The target is the DUF3253 domain-containing protein from Actinomycetota.

Target sequence: MQPVDTALEVAILELLAGRARDASICPSEAARHVGGETWRALMEPARMAARRLVERGEVQITQAGRVVDPSRAKGPIRVRRSRR

Starting binder sequence: MSLDELTDALVDRIFQEWDEMSGEPYKNPKKRRRVRRLFKRVIREALERLAAAGRLTPATLDRIVDAGFDFLYELDRGASYAAGKANILEAVR

In silico complex, binder last:
Amino acid sequence: MQPVDTALEVAILELLAGRARDASICPSEAARHVGGETWRALMEPARMAARRLVERGEVQITQAGRVVDPSRAKGPIRVRRSRR
Amino acid sequence: MSLDELTDALVDRIFQEWDEMSGEPYKNPKKRRRVRRLFKRVIREALERLAAAGRLTPATLDRIVDAGFDFLYELDRGASYAAGKANILEAVR
């Protein structure tokens, strides 16, 4: 796993930790946090980082506020802390 | 920052996040302008309610963005404007 992939996982968790417990983020926020102006190149890595965090039980991926299976989700997603 | 400026900033953030995740702008320019005007009205009302209650905080602004993004997602899939407007206002109760 590349250092950037770890940095994206950390960025997702840090962004969520700075927000309200029930808040969500767009993966592009993590991509911008790590890559600045190169964020577009980091969008797919950021999505994959979010999926790895789901596998570890640390976050959930949602659409319209509903938890979705990351492998089946189509269209824009948000990421939030796991509810318990 | 004025409520008008804050409204514009939150609407811009919602549509920017949508564009970034979708890889393309929301709908055609005419439809996008119409939906953006709707979002400005609804978000301005939510901000006025928060301001009147002394509850303009980073956390409540984030809730507006979350609800707004979800509303845009639902509109893209054909939901009605009325349902999504209610959800944004509920998010700030």

Every structure and every outcome described here is computed; the verdicts come from predicted interfaces, not from measured affinities, and whether any of these designs really binds is unknown.

Step 1 starts from the initial design, which serves as the first incumbent, and brings two mutations to the binder: p.Trp18Arg on helix 1 and p.Tyr73Leu on helix 3. Together they are predicted to destabilize the complex strongly, so the incumbent stays. In the incumbent, Trp18 packs against the target's Pro76, while Tyr73 hydrogen-bonds to target Gln63 and lies against Gln63, Ala64 and Pro76. The variant's binding pose is uncertain, so its new contacts cannot be read. A likely factor is the loss of two aromatic side chains, though the pair cannot be separated.

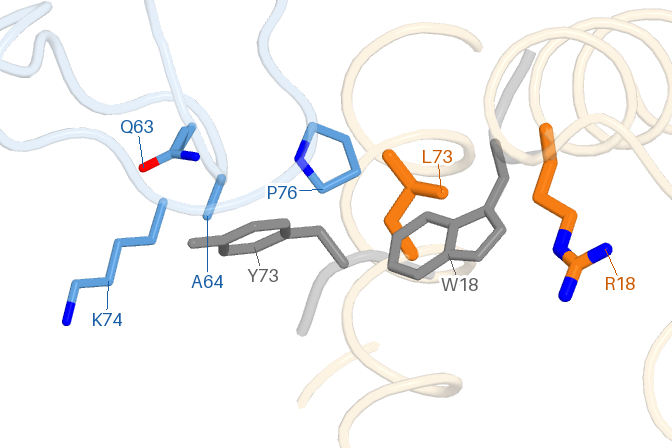
Close-up of p.Trp18Arg and p.Tyr73Leu with target residues Gln63, Ala64, Lys74 and Pro76; the old side chains are gray, the new ones orange and the target's residues blue. Only one of the repeated predictions is pictured each time, with dashes for its possible hydrogen bonds; the description keeps to bonds found in a majority of the models.

Step 2 combines p.Arg13Gln and p.Glu20Tyr, both on the binder's helix 1. Predicted affinity is much lower, and the incumbent is kept. Before the change, Arg13 forms a salt bridge with target Glu29, despite sitting near the like-charged Arg19. Glu20 forms another with target Arg32, hydrogen-bonds to Ser28 and packs on Ser28 and Trp39. Neither replacement carries a charge, so both salt bridges are probably lost, but the model does not settle on a placement that would confirm it.

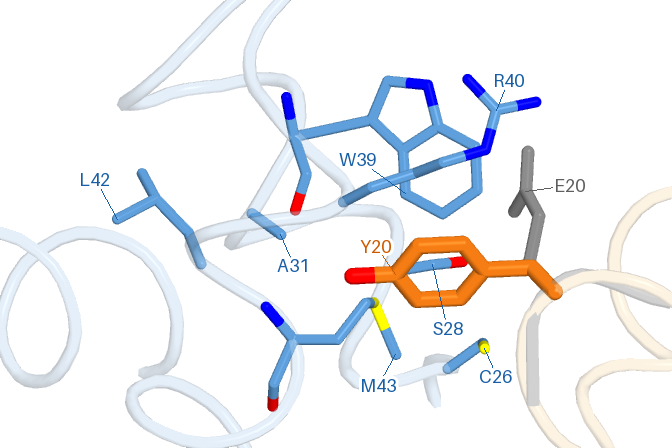
Close-up of p.Glu20Tyr, with the variant laid onto the incumbent's pose, near target residues Cys26, Ser28, Ala31, Trp39, Arg40, Leu42 and Met43.

Step 3 pairs p.Arg13Tyr on helix 1 with p.Tyr73Ser on helix 3. The modelled interaction gets far weaker, and the incumbent remains in place. Arg13 again stands to lose its salt bridge with target Glu29. Serine is much smaller than tyrosine and has no ring to cover target Gln63, Ala64 and Pro76, which may contribute. With no dependable pose for the variant, the two effects stay entangled.

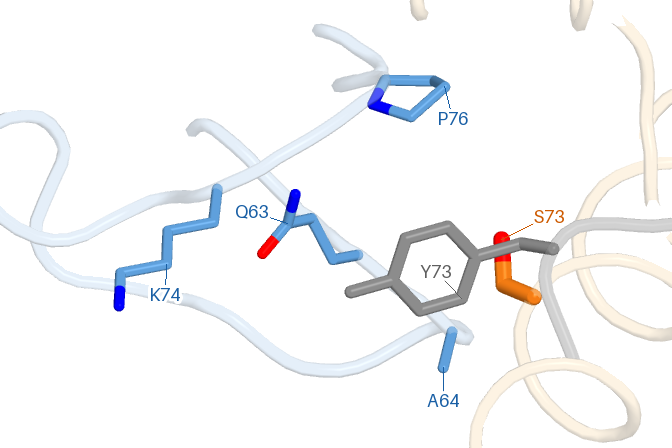
Close-up of p.Tyr73Ser with target residues Gln63, Ala64, Lys74 and Pro76.

Step 4 introduces p.Gln16Ala on helix 1 and p.Glu74Lys on helix 3. The pair is predicted to destabilize the complex, and the incumbent holds. Gln16 makes only a marginal contact with target Arg32. Glu74 does more, packing on target Ala64 and forming a salt bridge with Arg66. Lysine would place a positive charge where that arginine has a negative partner, a plausible reason for the loss, although the new arrangement is not modelled with confidence.

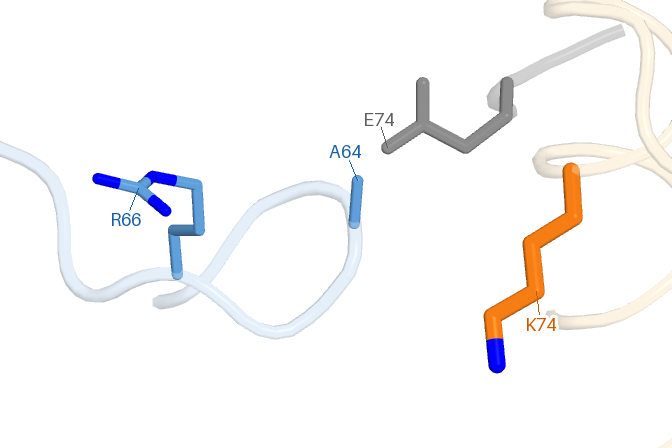
Close-up of p.Glu74Lys with target residues Ala64 and Arg66.

Step 5 joins p.Glu20Ser on helix 1 to p.Asp70Leu on helix 3. Predicted affinity drops sharply, leaving the incumbent unchanged. Serine cannot keep Glu20's salt bridge with target Arg32. At the other site, a small acidic side chain that packs on target Ala64 becomes a bulkier, nonpolar one. Either change could hurt; the variant's pose is too uncertain to apportion the damage.

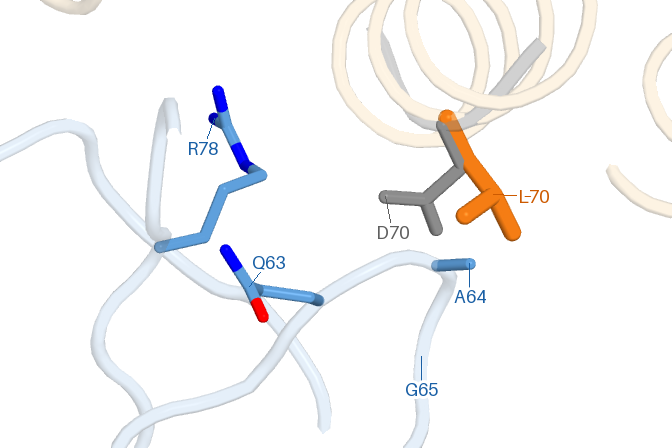
Close-up of p.Asp70Leu, with the variant laid onto the incumbent's pose, near target residues Gln63, Ala64, Gly65 and Arg78.

Step 6 tries p.Glu20Thr on helix 1 with p.Ser22Ala in the loop that follows. The modelled interaction is essentially unchanged, and the incumbent is not replaced. The binder does, however, adopt a different pose. Thr20 now packs on target Arg40 instead of engaging Ser28, Arg32 and Trp39, while residue 22 goes from a slight touch on target Pro76 to no steady contact. Because the whole pose shifts, this result says little about how threonine would fare in the original arrangement.

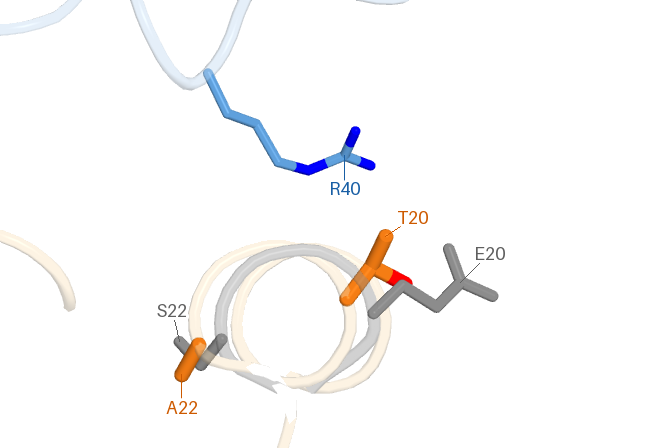
Close-up of p.Glu20Thr and p.Ser22Ala, with the old binder laid onto the new pose, near target residue Arg40.

Step 7 places p.Asp66Glu and p.Glu74Tyr on helix 3. Predicted affinity stays about level, so the incumbent is retained. Asp66 hydrogen-bonds to target Ser24 and to that residue's backbone, and forms a salt bridge with Arg78. Glu66 keeps the backbone hydrogen bond and packs on target Ala23 and Ser24, but the salt bridge is gone. Tyr74 still packs on Ala64 without Glu74's salt bridge to Arg66. The retained and added packing may offset the lost charge pairs.

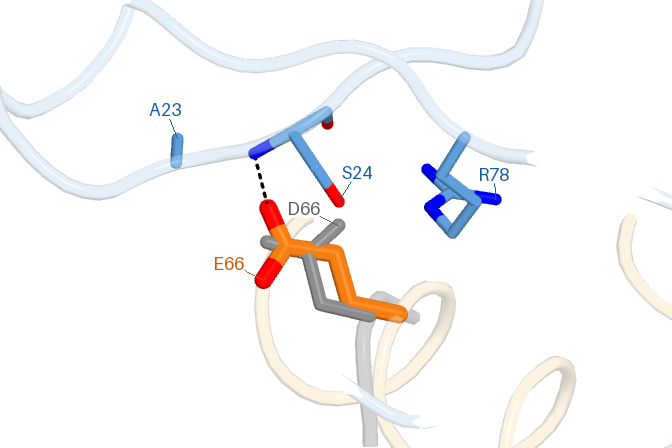
Close-up of p.Asp66Glu with target residues Ala23, Ser24 and Arg78.

Step 8 makes one mutation, p.Asp62Leu, on helix 3. It is predicted to destabilize the complex, and the incumbent carries on. Asp62 forms a salt bridge with target Arg19; Leu62 merely packs against the same arginine. With nothing else altered, the likeliest reading is that an uncharged side chain is a poorer partner for Arg19 than an acidic one.

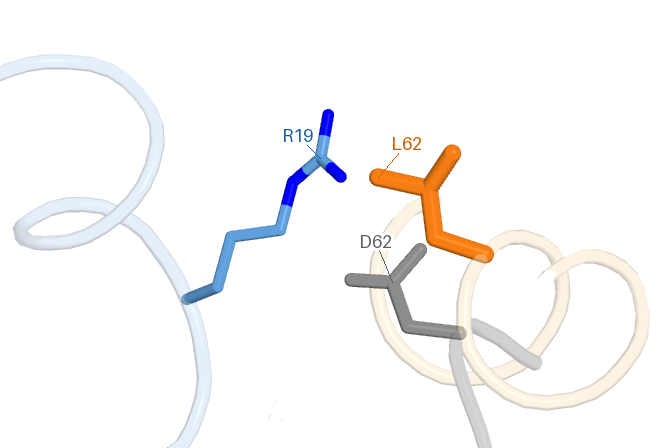
Close-up of p.Asp62Leu with target residue Arg19.

Step 9 brings p.Gln16Ile on helix 1 and p.Arg77Leu on helix 3. The modelled interaction weakens greatly, and the incumbent survives. Gln16 has little to lose, since it only grazes target Arg32. Arg77's side chain hydrogen-bonds to the backbone of target Lys74, something leucine's side chain cannot do. That loss is a reasonable suspect, but the pose is unreliable and the mutations are not tested apart.

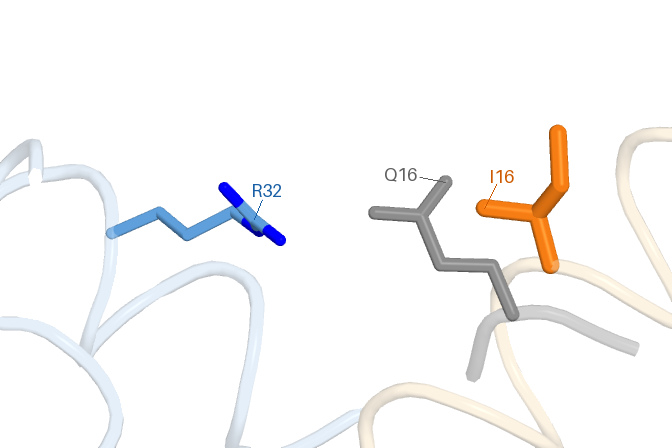
Close-up of p.Gln16Ile with target residue Arg32.

Step 10 changes two neighbouring acidic positions on helix 3 through p.Asp70Glu and p.Glu74Gln. Predicted affinity is lower, and the incumbent stands. Glu70 keeps the charge but is longer than the aspartate that packs on target Ala64. Gln74 has no charge with which to maintain the salt bridge to target Arg66. Both differences could matter, yet no trustworthy pose shows which does.

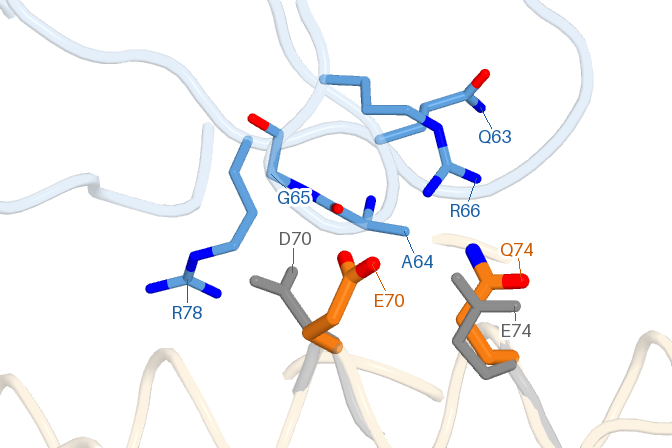
Close-up of p.Asp70Glu and p.Glu74Gln, with the variant laid onto the incumbent's pose, near target residues Gln63, Ala64, Gly65, Arg66 and Arg78.

Step 11 combines p.Met21Gln, at the end of helix 1, with p.Asp70Pro on helix 3. The complex is predicted to be less stable, so the incumbent continues. Met21 packs on target Cys26, Pro27, Arg47 and Pro76, and its backbone hydrogen-bonds to Arg47. Asp70 packs on Ala64. Proline tends to disrupt helices, which makes p.Asp70Pro a possible culprit, but the variant's contacts are unresolved and glutamine's own effect remains open.

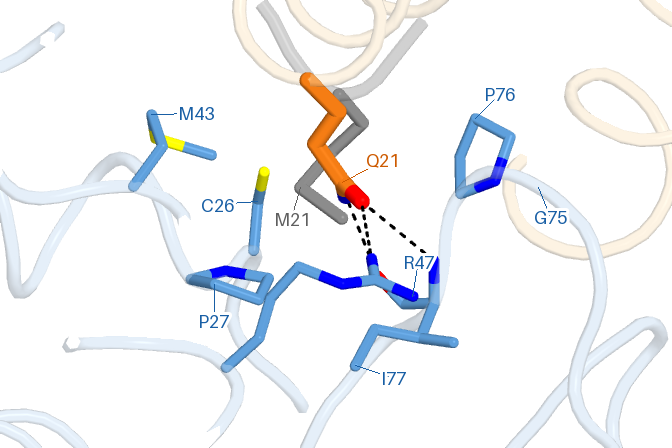
Close-up of p.Met21Gln with target residues Cys26, Pro27, Met43, Arg47, Gly75, Pro76 and Ile77.

Step 12 tests p.Asp70Lys on its own. The modelled interaction gets much weaker, and the incumbent stays put. Here the effect belongs to position 70 alone. Lysine reverses the charge and is considerably longer than aspartate, so it probably fits poorly beside target Ala64, though the model gives no confident picture of where it goes.

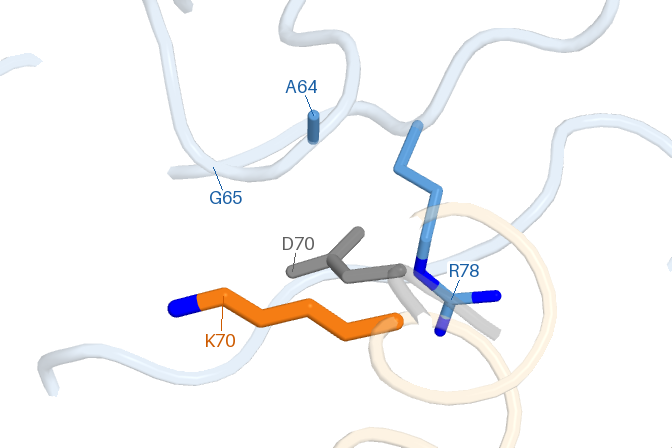
Close-up of p.Asp70Lys with target residues Ala64, Gly65 and Arg78.

Step 13 pairs p.Leu10Ile on helix 1 with p.Asp62Thr on helix 3. The pair is predicted to destabilize the complex; the incumbent is unchanged. Residue 10 has no steady target contact before or after. Thr62, lacking a charge, loses the salt bridge with target Arg19 and gains nothing steady in return. That agrees with the leucine result at position 62, but the binder also shifts to a different pose, which clouds the comparison.

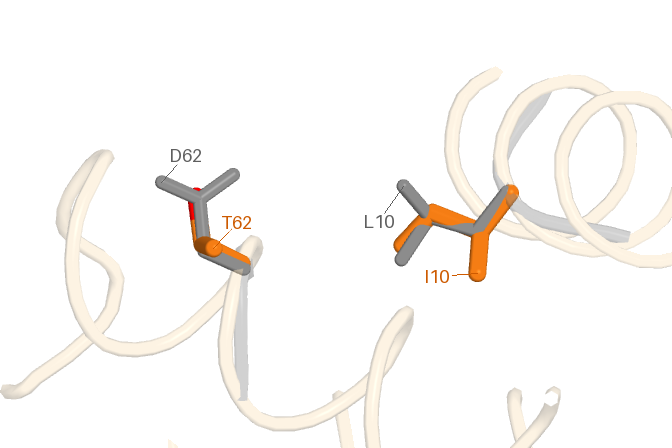
Close-up of p.Leu10Ile and p.Asp62Thr, with the old binder laid onto the new pose and no target residue close enough to be drawn.

Step 14 applies p.Ala59Phe and p.Asp70Asn, both on helix 3. Predicted affinity barely differs, and the incumbent is kept. Asn70 still packs on target Ala64, and it closely matches aspartate in size, which may explain why it is tolerated. Phe59 gains packing on target Arg19, and the binder's Ser22 now packs on Pro76. These additional contacts bring no clear predicted gain.

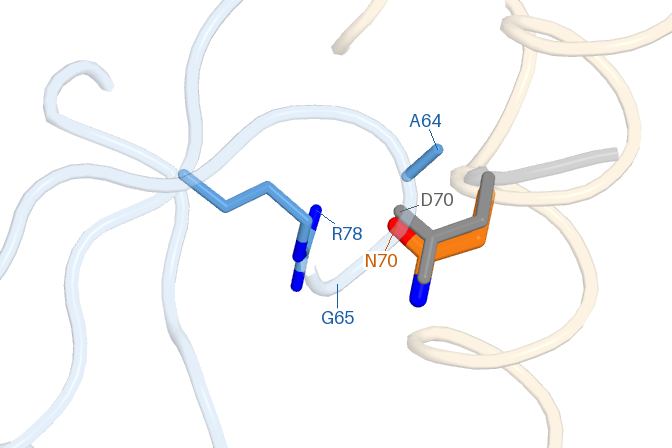
Close-up of p.Asp70Asn with target residues Ala64, Gly65 and Arg78.

Step 15 isolates p.Glu74Tyr on helix 3. Alone, it is predicted to destabilize the complex, and the incumbent remains. Tyrosine cannot replace the salt bridge between Glu74 and target Arg66, a probable cost. The same mutation came out level alongside p.Asp66Glu, so its effect may depend on its surroundings; the uncertain pose here does not explain the difference.

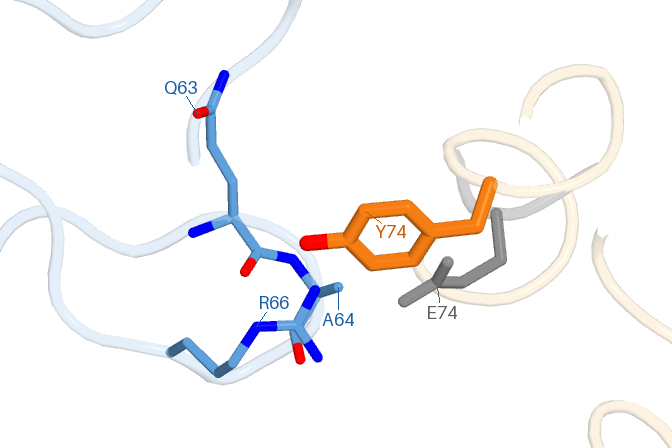
Close-up of p.Glu74Tyr, with the variant laid onto the incumbent's pose, near target residues Gln63, Ala64 and Arg66.

Step 16 joins p.Arg13Lys on helix 1 to p.Asp70Leu on helix 3. The modelled interaction gets weaker, and the incumbent is retained. Lysine preserves the positive charge facing target Glu29, whereas leucine removes the charge and polarity beside Ala64. The second change looks the more suspect, but without a dependable pose neither can be blamed firmly.

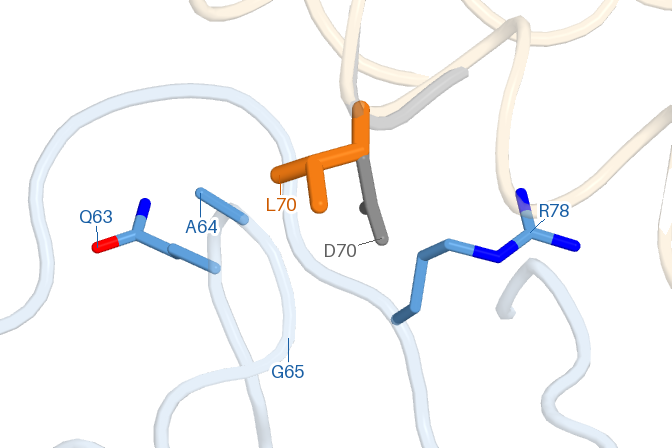
Close-up of p.Asp70Leu, with the variant laid onto the incumbent's pose, near target residues Gln63, Ala64, Gly65 and Arg78.

Step 17 combines p.Met21Gln on helix 1 with p.Leu38Phe on helix 2. The pair is predicted to stabilize the complex strongly, and it becomes the new incumbent. Gln21 still packs on target Cys26, Pro27 and Pro76. It gives up Met21's contacts with Arg47, but adds packing on Ile77 and a side-chain hydrogen bond to that residue's backbone. This polar contact may help. Residue 38 has no steady target contact in either design, yet its contribution cannot be excluded.

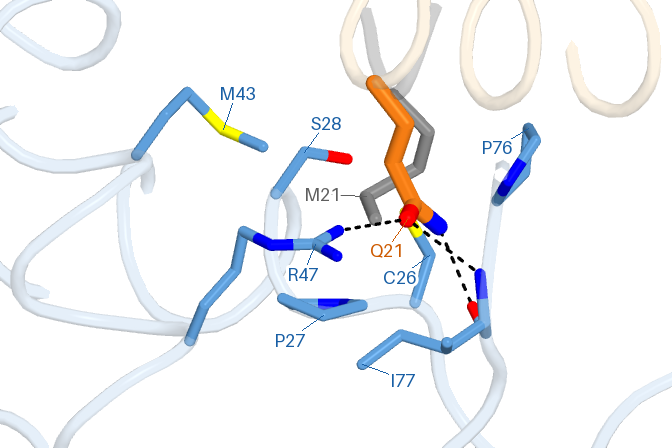
Close-up of p.Met21Gln with target residues Cys26, Pro27, Ser28, Met43, Arg47, Pro76 and Ile77.

Step 18 adds p.Glu17Gln, on helix 1, to that incumbent. Predicted affinity is higher, and the mutation is carried forward. Glu17 packs on target Cys26 and forms a salt bridge with Arg78, but sits close to the like-charged Glu29. Gln17 keeps the packing on Cys26, also packs on Glu29, and hydrogen-bonds to both Glu29 and Arg78. Relief of the repulsion with Glu29 plausibly outweighs the lost salt bridge.

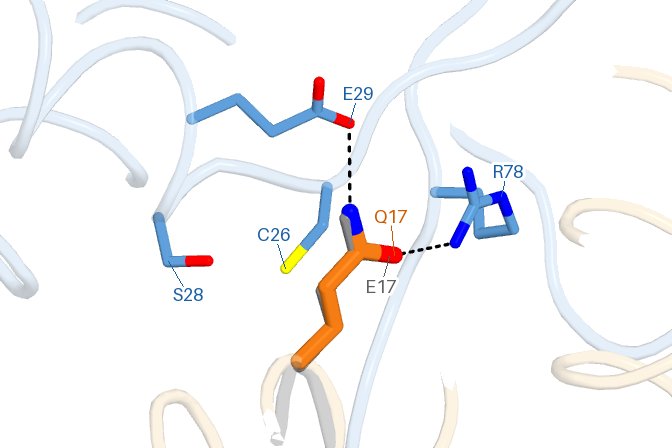
Close-up of p.Glu17Gln with target residues Cys26, Ser28, Glu29 and Arg78.

Step 19 introduces p.Glu24Gly and p.Arg93Ala, both in binder loops. The complex is predicted to be more stable, and the pair joins the incumbent. Neither position has a steady target contact before or after. Gln21 even loses a hydrogen bond to target Arg47 and its packing on Ile77, so the contacts do not account for the improvement.

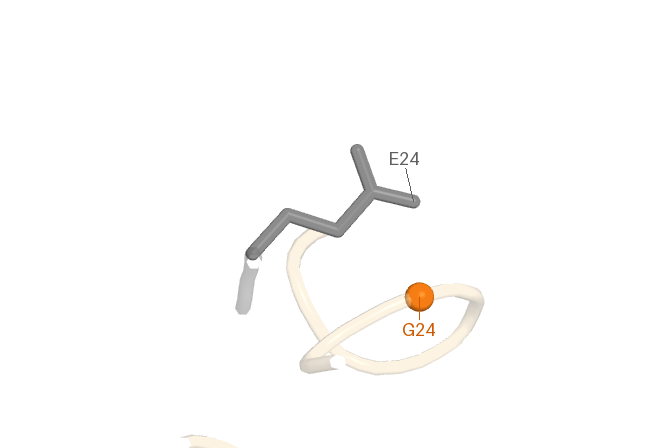
Close-up of p.Glu24Gly, with the old binder laid onto the new pose and no target residue close enough to be drawn.

The best design overall is therefore the last incumbent, which carries p.Glu17Gln, p.Met21Gln, p.Glu24Gly, p.Leu38Phe and p.Arg93Ala. Its predicted affinity is far higher than that of the starting design.

Final binder sequence: MSLDELTDALVDRIFQQWDEQSGGPYKNPKKRRRVRRFFKRVIREALERLAAAGRLTPATLDRIVDAGFDFLYELDRGASYAAGKANILEAVA

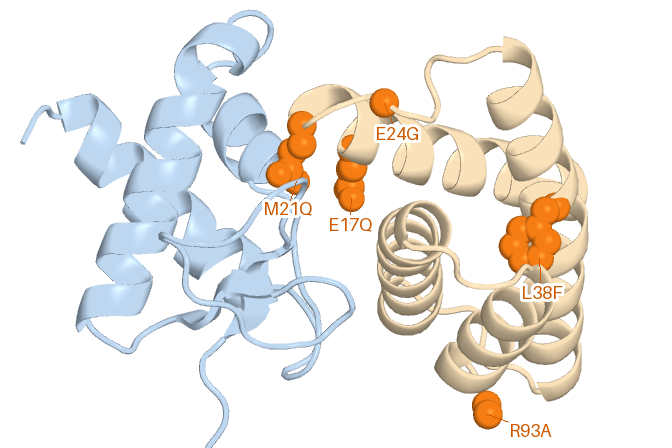
The whole final complex, with the target pale blue, the binder pale orange and the side chains that differ from the start shown as orange spheres.

For this target, the predictions favor a binder that matches its charged residues while covering the surface between them. On helix 1, Arg13 pairs with target Glu29 and Glu20 with Arg32; replacements at both positions came only in combinations, so their individual value is likely rather than proven. Position 17 favors a neutral, polar glutamine between Glu29 and Arg78, the clearest single gain. Glutamine also suits position 21 in the final design, where it packs on Cys26, Pro27 and Pro76 and hydrogen-bonds to the backbone of Ile77, but its benefit was never separated from that of Phe38.

On helix 3, an acidic residue at position 62 is favored opposite Arg19. Asp66 serves Ser24 and Arg78, and glutamate there was tolerated in one combination. Position 70 calls for a small polar side chain beside Ala64: asparagine held level in a pair, while lysine alone was strongly unfavorable. Glu74 suits Arg66, with tyrosine worse alone but level beside Glu66. Aromatic residues at 18 and 73 appear worth keeping near Pro76, Gln63 and Ala64, though they were changed only in pairs.

The predictions therefore advise against removing charges that have an opposite partner, placing like charges together, or putting long or nonpolar side chains at position 70. They also leave a caution: changes away from the interface can accompany a gain that contacts alone do not explain.